# Fitting a helical minibinder to a greasy patch with a charged rim

How do you cover a hydrophobic patch without stranding the charges around it? That is the problem posed by this site on ABC-three component system middle component 2, from Alphaproteobacteria, where phenylalanine, leucine and methionine sit beside arginine, aspartate and glutamate.

The target sequence: MMIDKNSLTFNSPFEAGVRAVALLGSAYPEGYDIQRLVAFDYLLVRTSILDGPTDLHPPAPIQPPATEVRRKIVQDALHLMMTRDLVQRDITEEGFTYRAGETAAMFLEALSTPYISALKERAQWLTAQFSEWDEVTFDQFMRELLDKWIVEFQDEELDDERFRR

The starting design, a 72-residue minibinder: QKLSKKTIKELKKLFKYMKALSALIELLKEELEDSDGSNSTESKYFKELLSEAKSKGKFYSDKLKKLLKKHQ

The predicted pose of the binder on its target:
Amino acid sequence: MMIDKNSLTFNSPFEAGVRAVALLGSAYPEGYDIQRLVAFDYLLVRTSILDGPTDLHPPAPIQPPATEVRRKIVQDALHLMMTRDLVQRDITEEGFTYRAGETAAMFLEALSTPYISALKERAQWLTAQFSEWDEVTFDQFMRELLDKWIVEFQDEELDDERFRR
Amino acid sequence: QKLSKKTIKELKKLFKYMKALSALIELLKEELEDSDGSNSTESKYFKELLSEAKSKGKFYSDKLKKLLKKHQ
């Protein structure tokens, strides 16, 4: 079995942490709350959803970006990276936001594999698409996109001839 | 005793590189300790990353030593 990049980059706190650092490094000096980071973590490897670069991960059954399980993975990753000063948490009137730490760029530079290079490119693309969007506007966009995904995949799975076997 | 602003800037940059590499090395060691498959393709991949990070760490450590020795 090719232990594909999905297995190497999908569930461990280190791999989720690298994705978070890539996103925050690309957005610097902008910071993101946890809801934005959970949504971005999902989209980062599935940029074709937004007519962006080709997906880094193969197609999978739909999972809502803000599921409890996915949120915990991102939270644990952020905590891990905060202990290494790669992510910095700010306290605002609206709650916690996260920004790249001072060594984040150098950390990503030290990771020079083809997968990490592609990840950095997609992080740069993704964060640019939503540059300076406030969280309310972004949350509304994601809710509408999520509704479209659930309906589209639900109808496709229900209408798929394979489900009649 | 007296260090130029240029030398101080270079030292700060080298310390940041070494801090980033230290973080990467520690994270990779923890990932390898948590791995269930010590001989898996994933474990081999992380071991290669760890080896490269240590080599870069030595390179920047040697560079730092040379810089400090030059200004003694």

The binder's first helix lies across target Phe14, Met106 and Phe107, with target Arg84 and Asp85 alongside. Its second helix reaches target Phe14, Ala110 and Thr113.

Each mutant is made from, and compared with, the best design so far, called the baseline. Residues belong to the binder unless marked as the target's. All structures and outcomes here are computed predictions, untested by experiment.

## The first helix and its neighbours

What does Ala23→Ser/Leu24→Glu/Leu27→Thr do?

Prediction: The mutant scores far below the starting design. Leu24 and Leu27 normally cover target Phe14 and Phe107, while Ala23 rests against target Arg84. No reliable binding arrangement emerges with the replacements, probably because polar groups give up water here and get little in return.

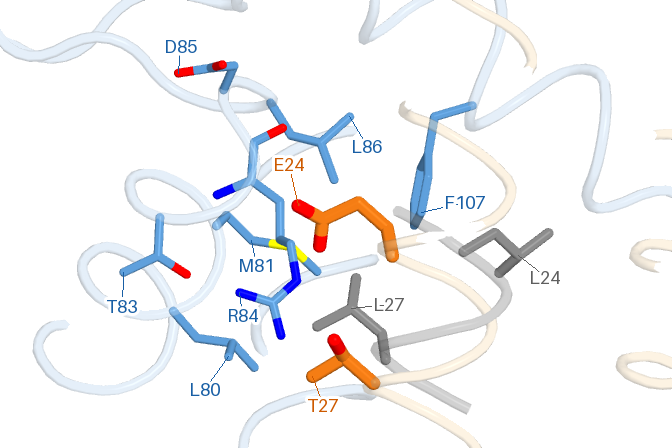
Leu24→Glu and Leu27→Thr are overlaid on the earlier pose near target Met81, Arg84 and Phe107, with old side chains gray, new ones orange and target residues blue. Only one of the repeated predictions is pictured each time, with dashes for its possible hydrogen bonds; the text follows the consensus of the predictions, so the two can differ.

How does Lys19→Asn/Glu26→Asp fare?

Prediction: The pair is predicted to impair binding. Lys19 lies against target Thr103 and forms a salt bridge with target Asp85, whereas Glu26 only grazes target Arg84. The mutant's placement is uncertain, but a short, neutral asparagine cannot replace that charge pair, which may explain the loss.

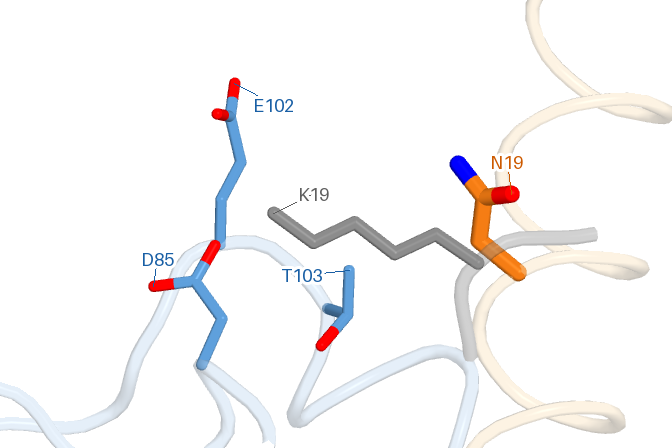
Lys19→Asn is shown with target Asp85, Glu102 and Thr103.

What about Lys16→Phe/Ala20→Ile?

Prediction: Modelled affinity decreases sharply. Both original residues touch target Met106, and Ala20 also meets target Phe107. The mutant has no dependable pose. A branched isoleucine may not fit where a methyl group sits, though the phenylalanine could contribute too.

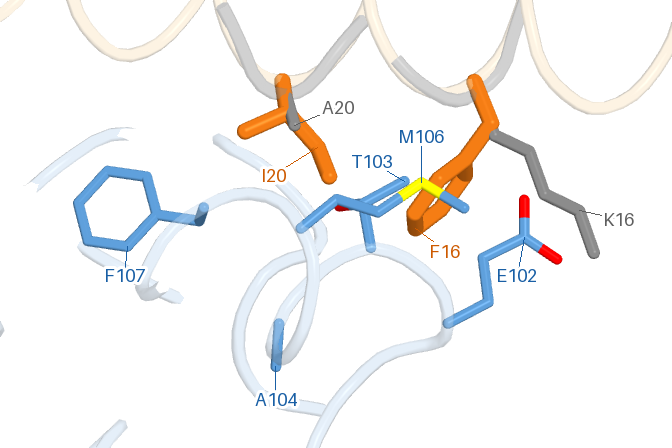
Lys16→Phe and Ala20→Ile are overlaid on the earlier pose beside target Thr103, Met106 and Phe107.

What follows from Lys16→Leu/Leu21→Ala/Lys56→Tyr?

Prediction: This mutant is predicted to bind much more tightly and becomes the baseline. Leu16 keeps the contact with target Met106 and adds target Glu102 and Thr103. Lys56's hydrogen bond to the backbone of target Ala110 gives way to one from Tyr56 to the backbone of target Met106, with the tyrosine resting on target Ala110. Position 21 gives up only a glancing contact. Better coverage of this target helix plausibly explains the gain, although no single mutation can claim it.

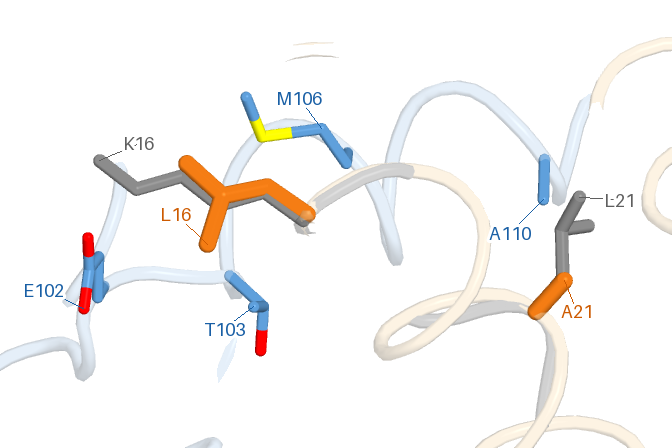
Lys16→Leu and Leu21→Ala appear with target Glu102, Thr103, Met106 and Ala110.

How does Ala23→Glu/Leu27→Asp/Glu48→Phe compare?

Prediction: It scores far below the new baseline, with no convincing docked structure. Acids near target Arg84 might look attractive, but Leu27 also nestles among target Phe14, Leu80, Met81 and Phe107. Burying aspartate there is the likeliest problem, since Glu48 has only a slight brush with target Met1 to lose.

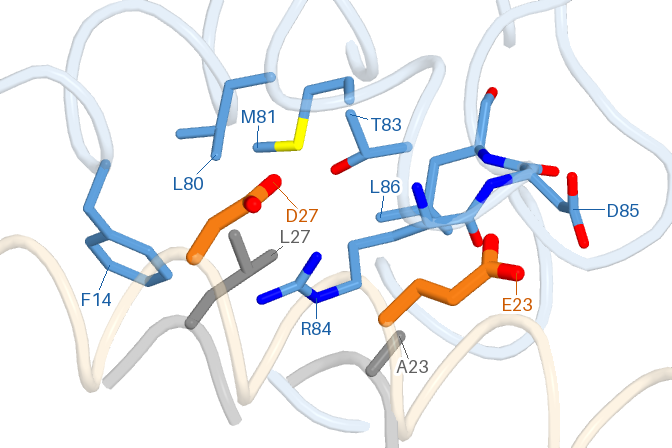
Leu27→Asp and Ala23→Glu are overlaid on the earlier pose near target Phe14, Met81 and Arg84.

## Along the target, from Met106 to Thr113

What happens with Tyr17→Gly/Glu31→Asn/Leu49→Phe?

Prediction: Computed affinity decreases greatly. Glycine loses Tyr17's hydrogen bond to target Glu109 and most of its contact with target Met106. Asn31 only skims target Phe14, which Glu31 lies against, and position 49 leaves that ring for target Leu111 and Thr113. New contacts from Tyr56 and Tyr60 apparently cannot compensate, and glycine may also loosen the helix.

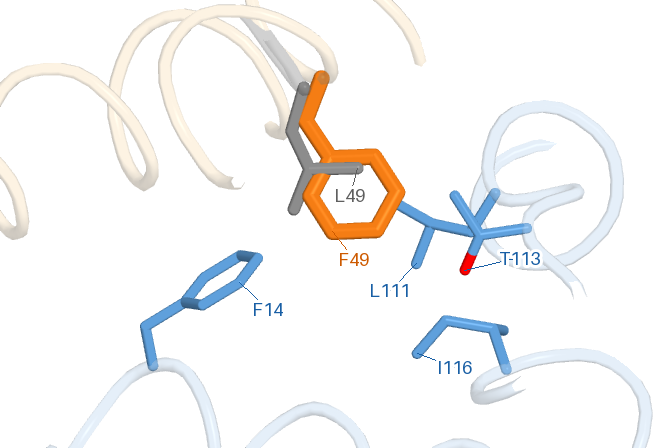
Leu49→Phe is shown among target Phe14, Leu111, Thr113 and Ile116.

Where does Ala20→Thr/Glu48→Lys land?

Prediction: It scores far below the baseline. Thr20 still meets target Met106 and Phe107, and Lys48 settles against target Met1, but Tyr17 and Tyr56 lose their hydrogen bonds to the target. Perhaps the branched threonine props the helices apart where alanine lets them approach closely.

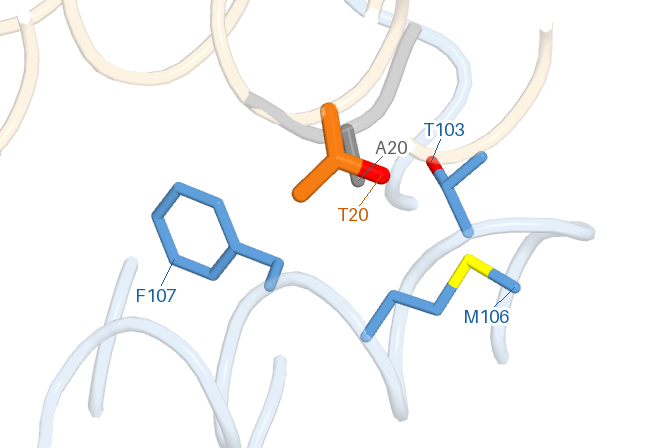
Ala20→Thr faces target Thr103, Met106 and Phe107.

And Tyr17→Ser/Glu48→Gly?

Prediction: These mutations are predicted to be harmful. Serine scarcely reaches target Met106 and loses the bond to target Glu109, while Gly48 makes no lasting contact. Lys13 moves onto target Met106, but Leu16's packing and Tyr56's hydrogen bond there disappear, suggesting a poorer fit around the methionine.

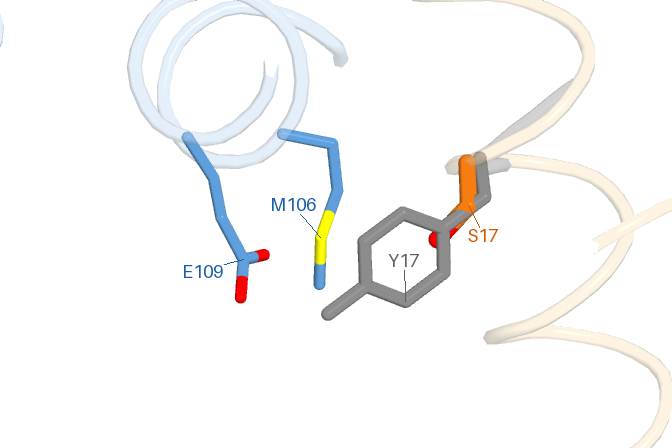
Tyr17→Ser is shown beside target Met106 and Glu109.

What is the effect of Glu52→Ile/Tyr56→Ala?

Prediction: The mutant is predicted to bind far more weakly. Ala56 still touches target Ala110 but has no hydroxyl to offer the backbone of target Met106. Ile52, like the glutamate it replaces, only skims the surface, so losing the tyrosine seems the more likely cause.

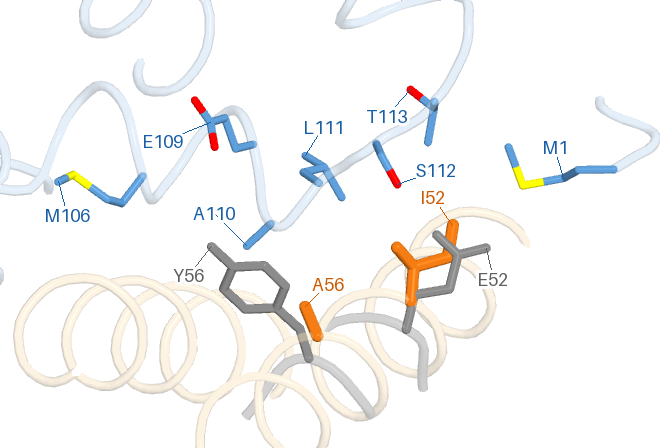
Tyr56→Ala and Glu52→Ile appear with target Met106, Glu109, Ala110 and Thr113.

What comes of Leu24→Ala/Tyr45→His?

Prediction: Modelled affinity increases, and both mutations are carried forward. Leu24 spans target Phe14, Phe107, Ala110 and Leu111, of which alanine keeps only Phe107. Yet His45 packs against target Tyr115, which Tyr45 merely brushes, Glu48 and Leu49 reach target Thr113, and Ala53 forms a backbone-to-backbone hydrogen bond with target Ala110.

The smaller side chains may let the second helix settle closer. That would seem to outweigh losing Tyr17's bond to target Glu109 and Lys19's packing against target Asp85.

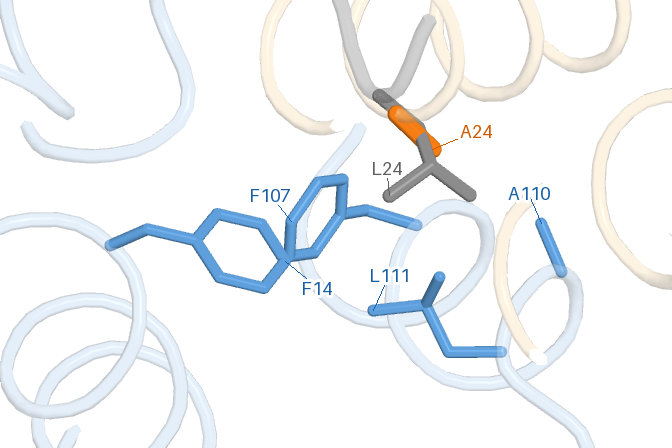
Leu24→Ala is shown with target Phe14, Phe107, Ala110 and Leu111.

## The periphery and the patch around target Phe14

What does Thr7→Ala/Lys12→Arg/Leu14→Ile change?

Prediction: The mutant scores below the baseline. None of these binder positions touches the target consistently, before or after, and Lys19 even regains its packing against target Asp85. The contacts do not explain this result.

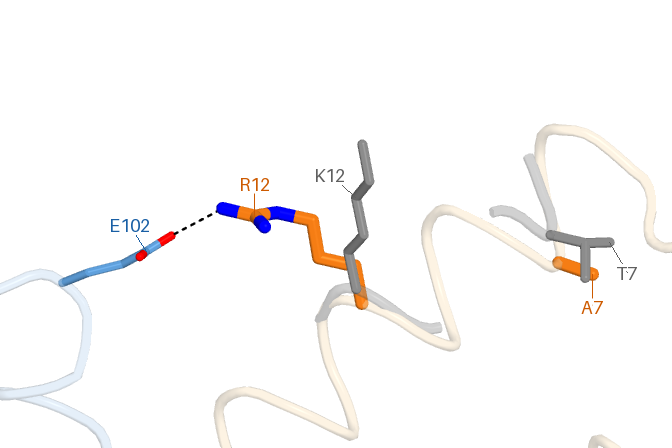
Lys12→Arg and Thr7→Ala are drawn with target Glu102.

How does Tyr17→Ser/Leu28→Val perform?

Prediction: Expected affinity decreases. Valine keeps the contact with target Phe14, but serine again largely lets go of target Met106. That loss may be responsible, even though Lys12 gains a salt bridge with target Glu102 and Leu49 reaches target Phe14.

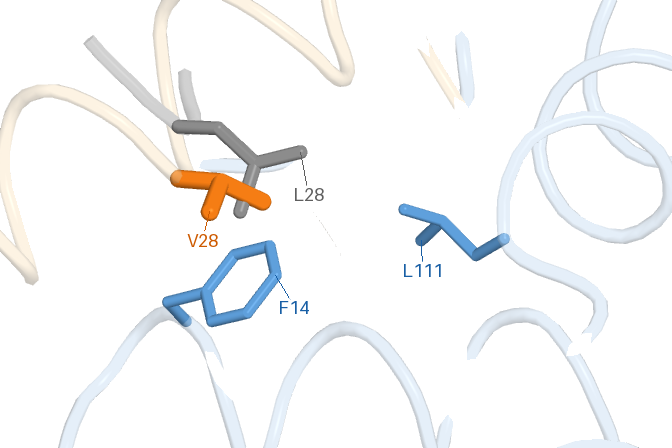
Leu28→Val sits near target Phe14 and Leu111.

What about Leu28→Trp/Thr41→Phe/Tyr56→Asp?

Prediction: The combination is predicted to impair binding severely, leaving no trustworthy pose. In this baseline, Tyr56 hydrogen-bonds to target Glu109 as well as the backbone of target Met106, and aspartate would probably repel that glutamate. Tryptophan could also crowd target Phe14, while Thr41 has no steady contact to lose.

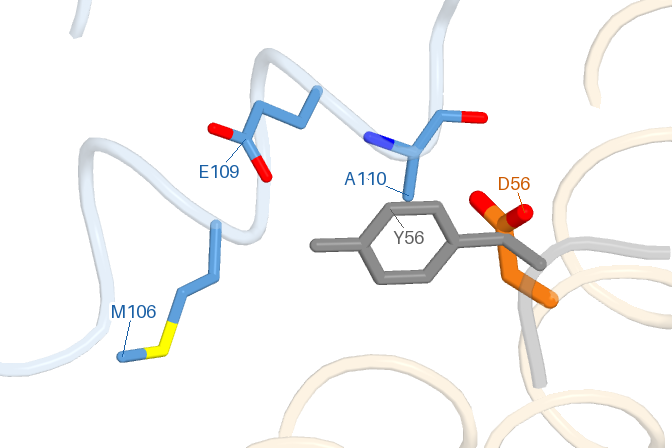
Tyr56→Asp is overlaid on the earlier pose beside target Met106, Glu109 and Ala110.

Where does Leu28→Val/Phe46→Leu stand?

Prediction: It scores above the baseline and takes its place. Both smaller residues still pack against target Phe14, and position 46 no longer presses on target Glu15. Leu49 joins them at target Phe14, His45 adds packing against target Thr113, and Lys19 does so against target Asp85. Compact aliphatic groups may fit better around the target's ring, though neither mutation is tested alone.

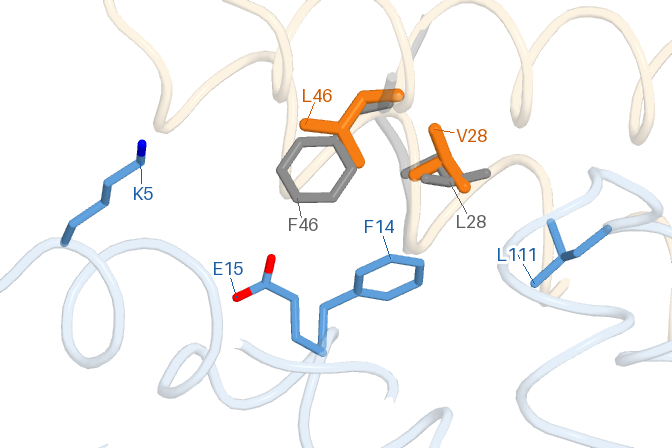
Phe46→Leu and Leu28→Val appear with target Phe14, Glu15 and Leu111.

## Across both binder helices

What happens with Ser22→Glu/Ser43→Val/Glu52→Met?

Prediction: Modelled affinity is about unchanged, so the baseline stays. Positions 22 and 43 remain clear of the target. Met52 turns a light touch into packing against target Ser112 and Thr113, but His45 loses target Tyr115, and the effects may cancel.

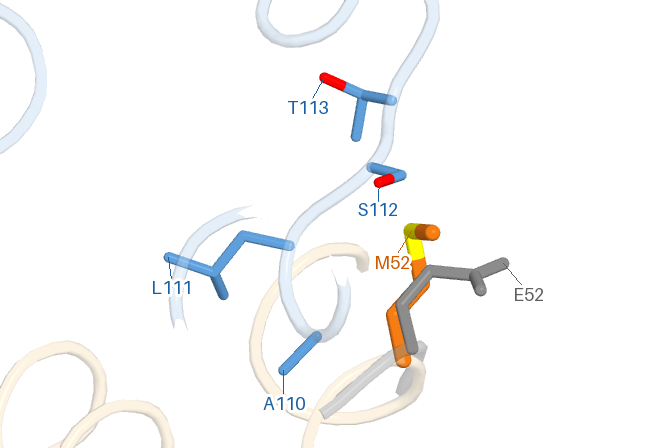
Glu52→Met is shown beside target Ala110, Leu111, Ser112 and Thr113.

How does Ala20→Met/Leu27→Val/Glu48→Leu fare?

Prediction: The mutant is predicted to bind much more weakly, and its position on the target is unresolved. Methionine probably overfills Ala20's space against target Thr103, Met106 and Phe107, while valine may fall short of Leu27's reach to target Leu80 and Met81. Replacing Glu48, which rests on target Thr113, could also matter.

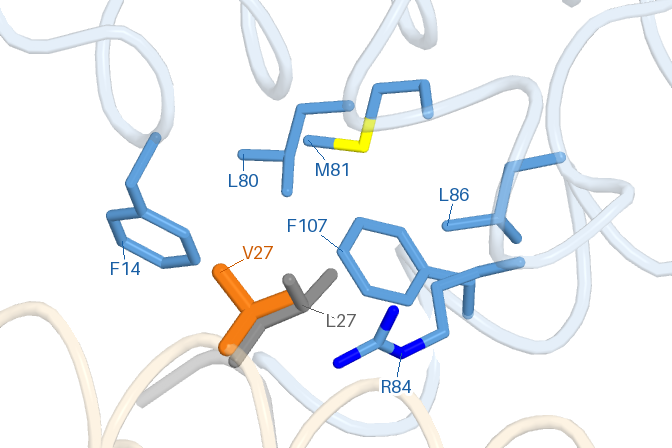
Leu27→Val is overlaid on the earlier pose among target Phe14, Leu80, Met81, Arg84 and Phe107.

What does Tyr17→Asn/Glu26→Asp do?

Prediction: The pair is predicted to be harmless, scoring about level with the baseline, and is not carried forward. Unlike serine or glycine, Asn17 maintains packing against target Met106. Asp26 preserves the salt bridge that Glu26 now makes with target Arg84. These retained interactions may be enough, although Ala23 leaves target Arg84 and Tyr56 loses its bond to target Glu109.

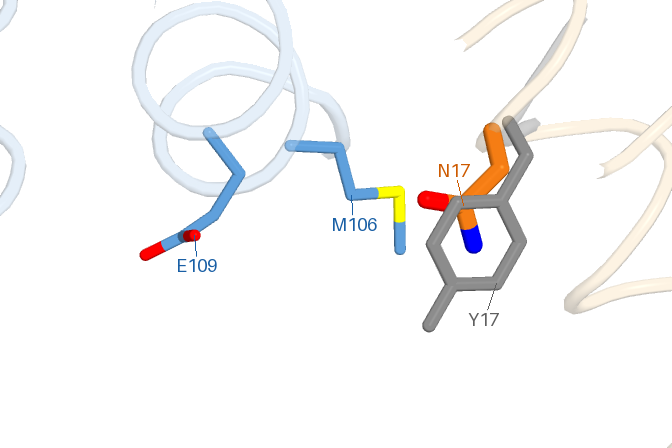
Tyr17→Asn appears beside target Met106 and Glu109.

And Lys12→Arg/Ser51→Lys?

Prediction: Computed affinity holds roughly steady, and the baseline is kept. Neither position makes a lasting contact with the target in either form, consistent with the lack of change.

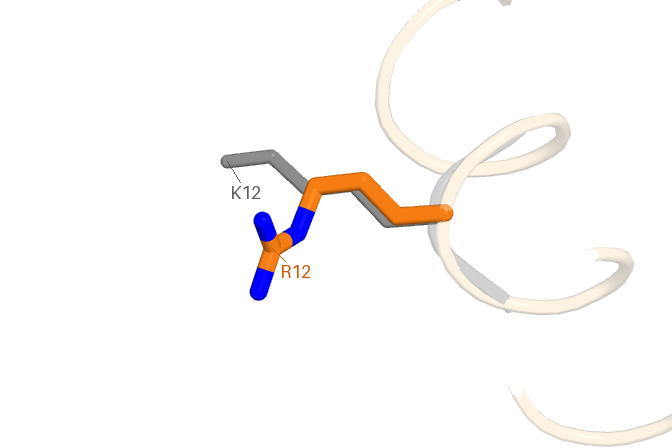
Lys12→Arg is shown with no target residue near enough to draw.

## The whole interface

The best design is the mutant that introduces Leu28→Val/Phe46→Leu, on top of Lys16→Leu/Leu21→Ala/Lys56→Tyr and Leu24→Ala/Tyr45→His. It scores far above the start, and its interface is predicted with confidence.

Its sequence: QKLSKKTIKELKKLFLYMKAASAAIELVKEELEDSDGSNSTESKHLKELLSEAKSYGKFYSDKLKKLLKKHQ

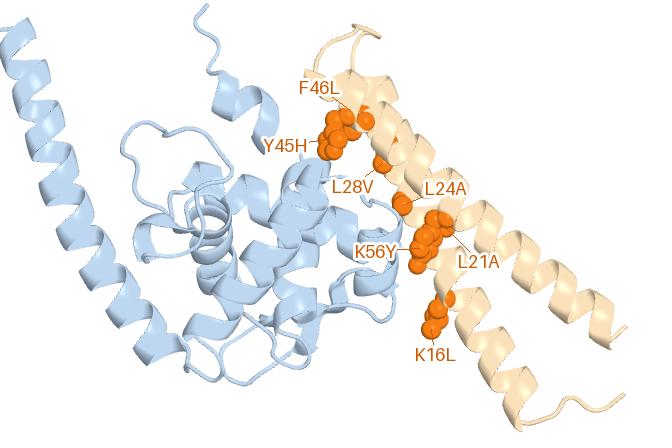
The final complex shows the target in pale blue and the binder in pale orange, with side chains that differ from the start as orange spheres.

For this target, the predictions favor a nonpolar core of carefully sized side chains. Leu27 reaches among target Phe14, Leu80, Met81 and Phe107, alanines at 20 and 24 sit close against target Phe107, and Val28, Leu46 and Leu49 surround target Phe14.

At the edges, they favor side chains at 16 and 17 that can cover target Met106, and a tyrosine at 56 that both packs against target Ala110 and hydrogen-bonds nearby. His45 meets target Thr113 and Tyr115. Matching charges line the rim, with Lys19 facing target Asp85, and Glu26 and Glu30 facing target Arg84.

Because the mutations come in groups, the warnings are inferences. The predictions argue against polar or charged residues at 24 and 27, anything larger than alanine at 20, glycine or serine at 17, and giving up Lys19 or Tyr56.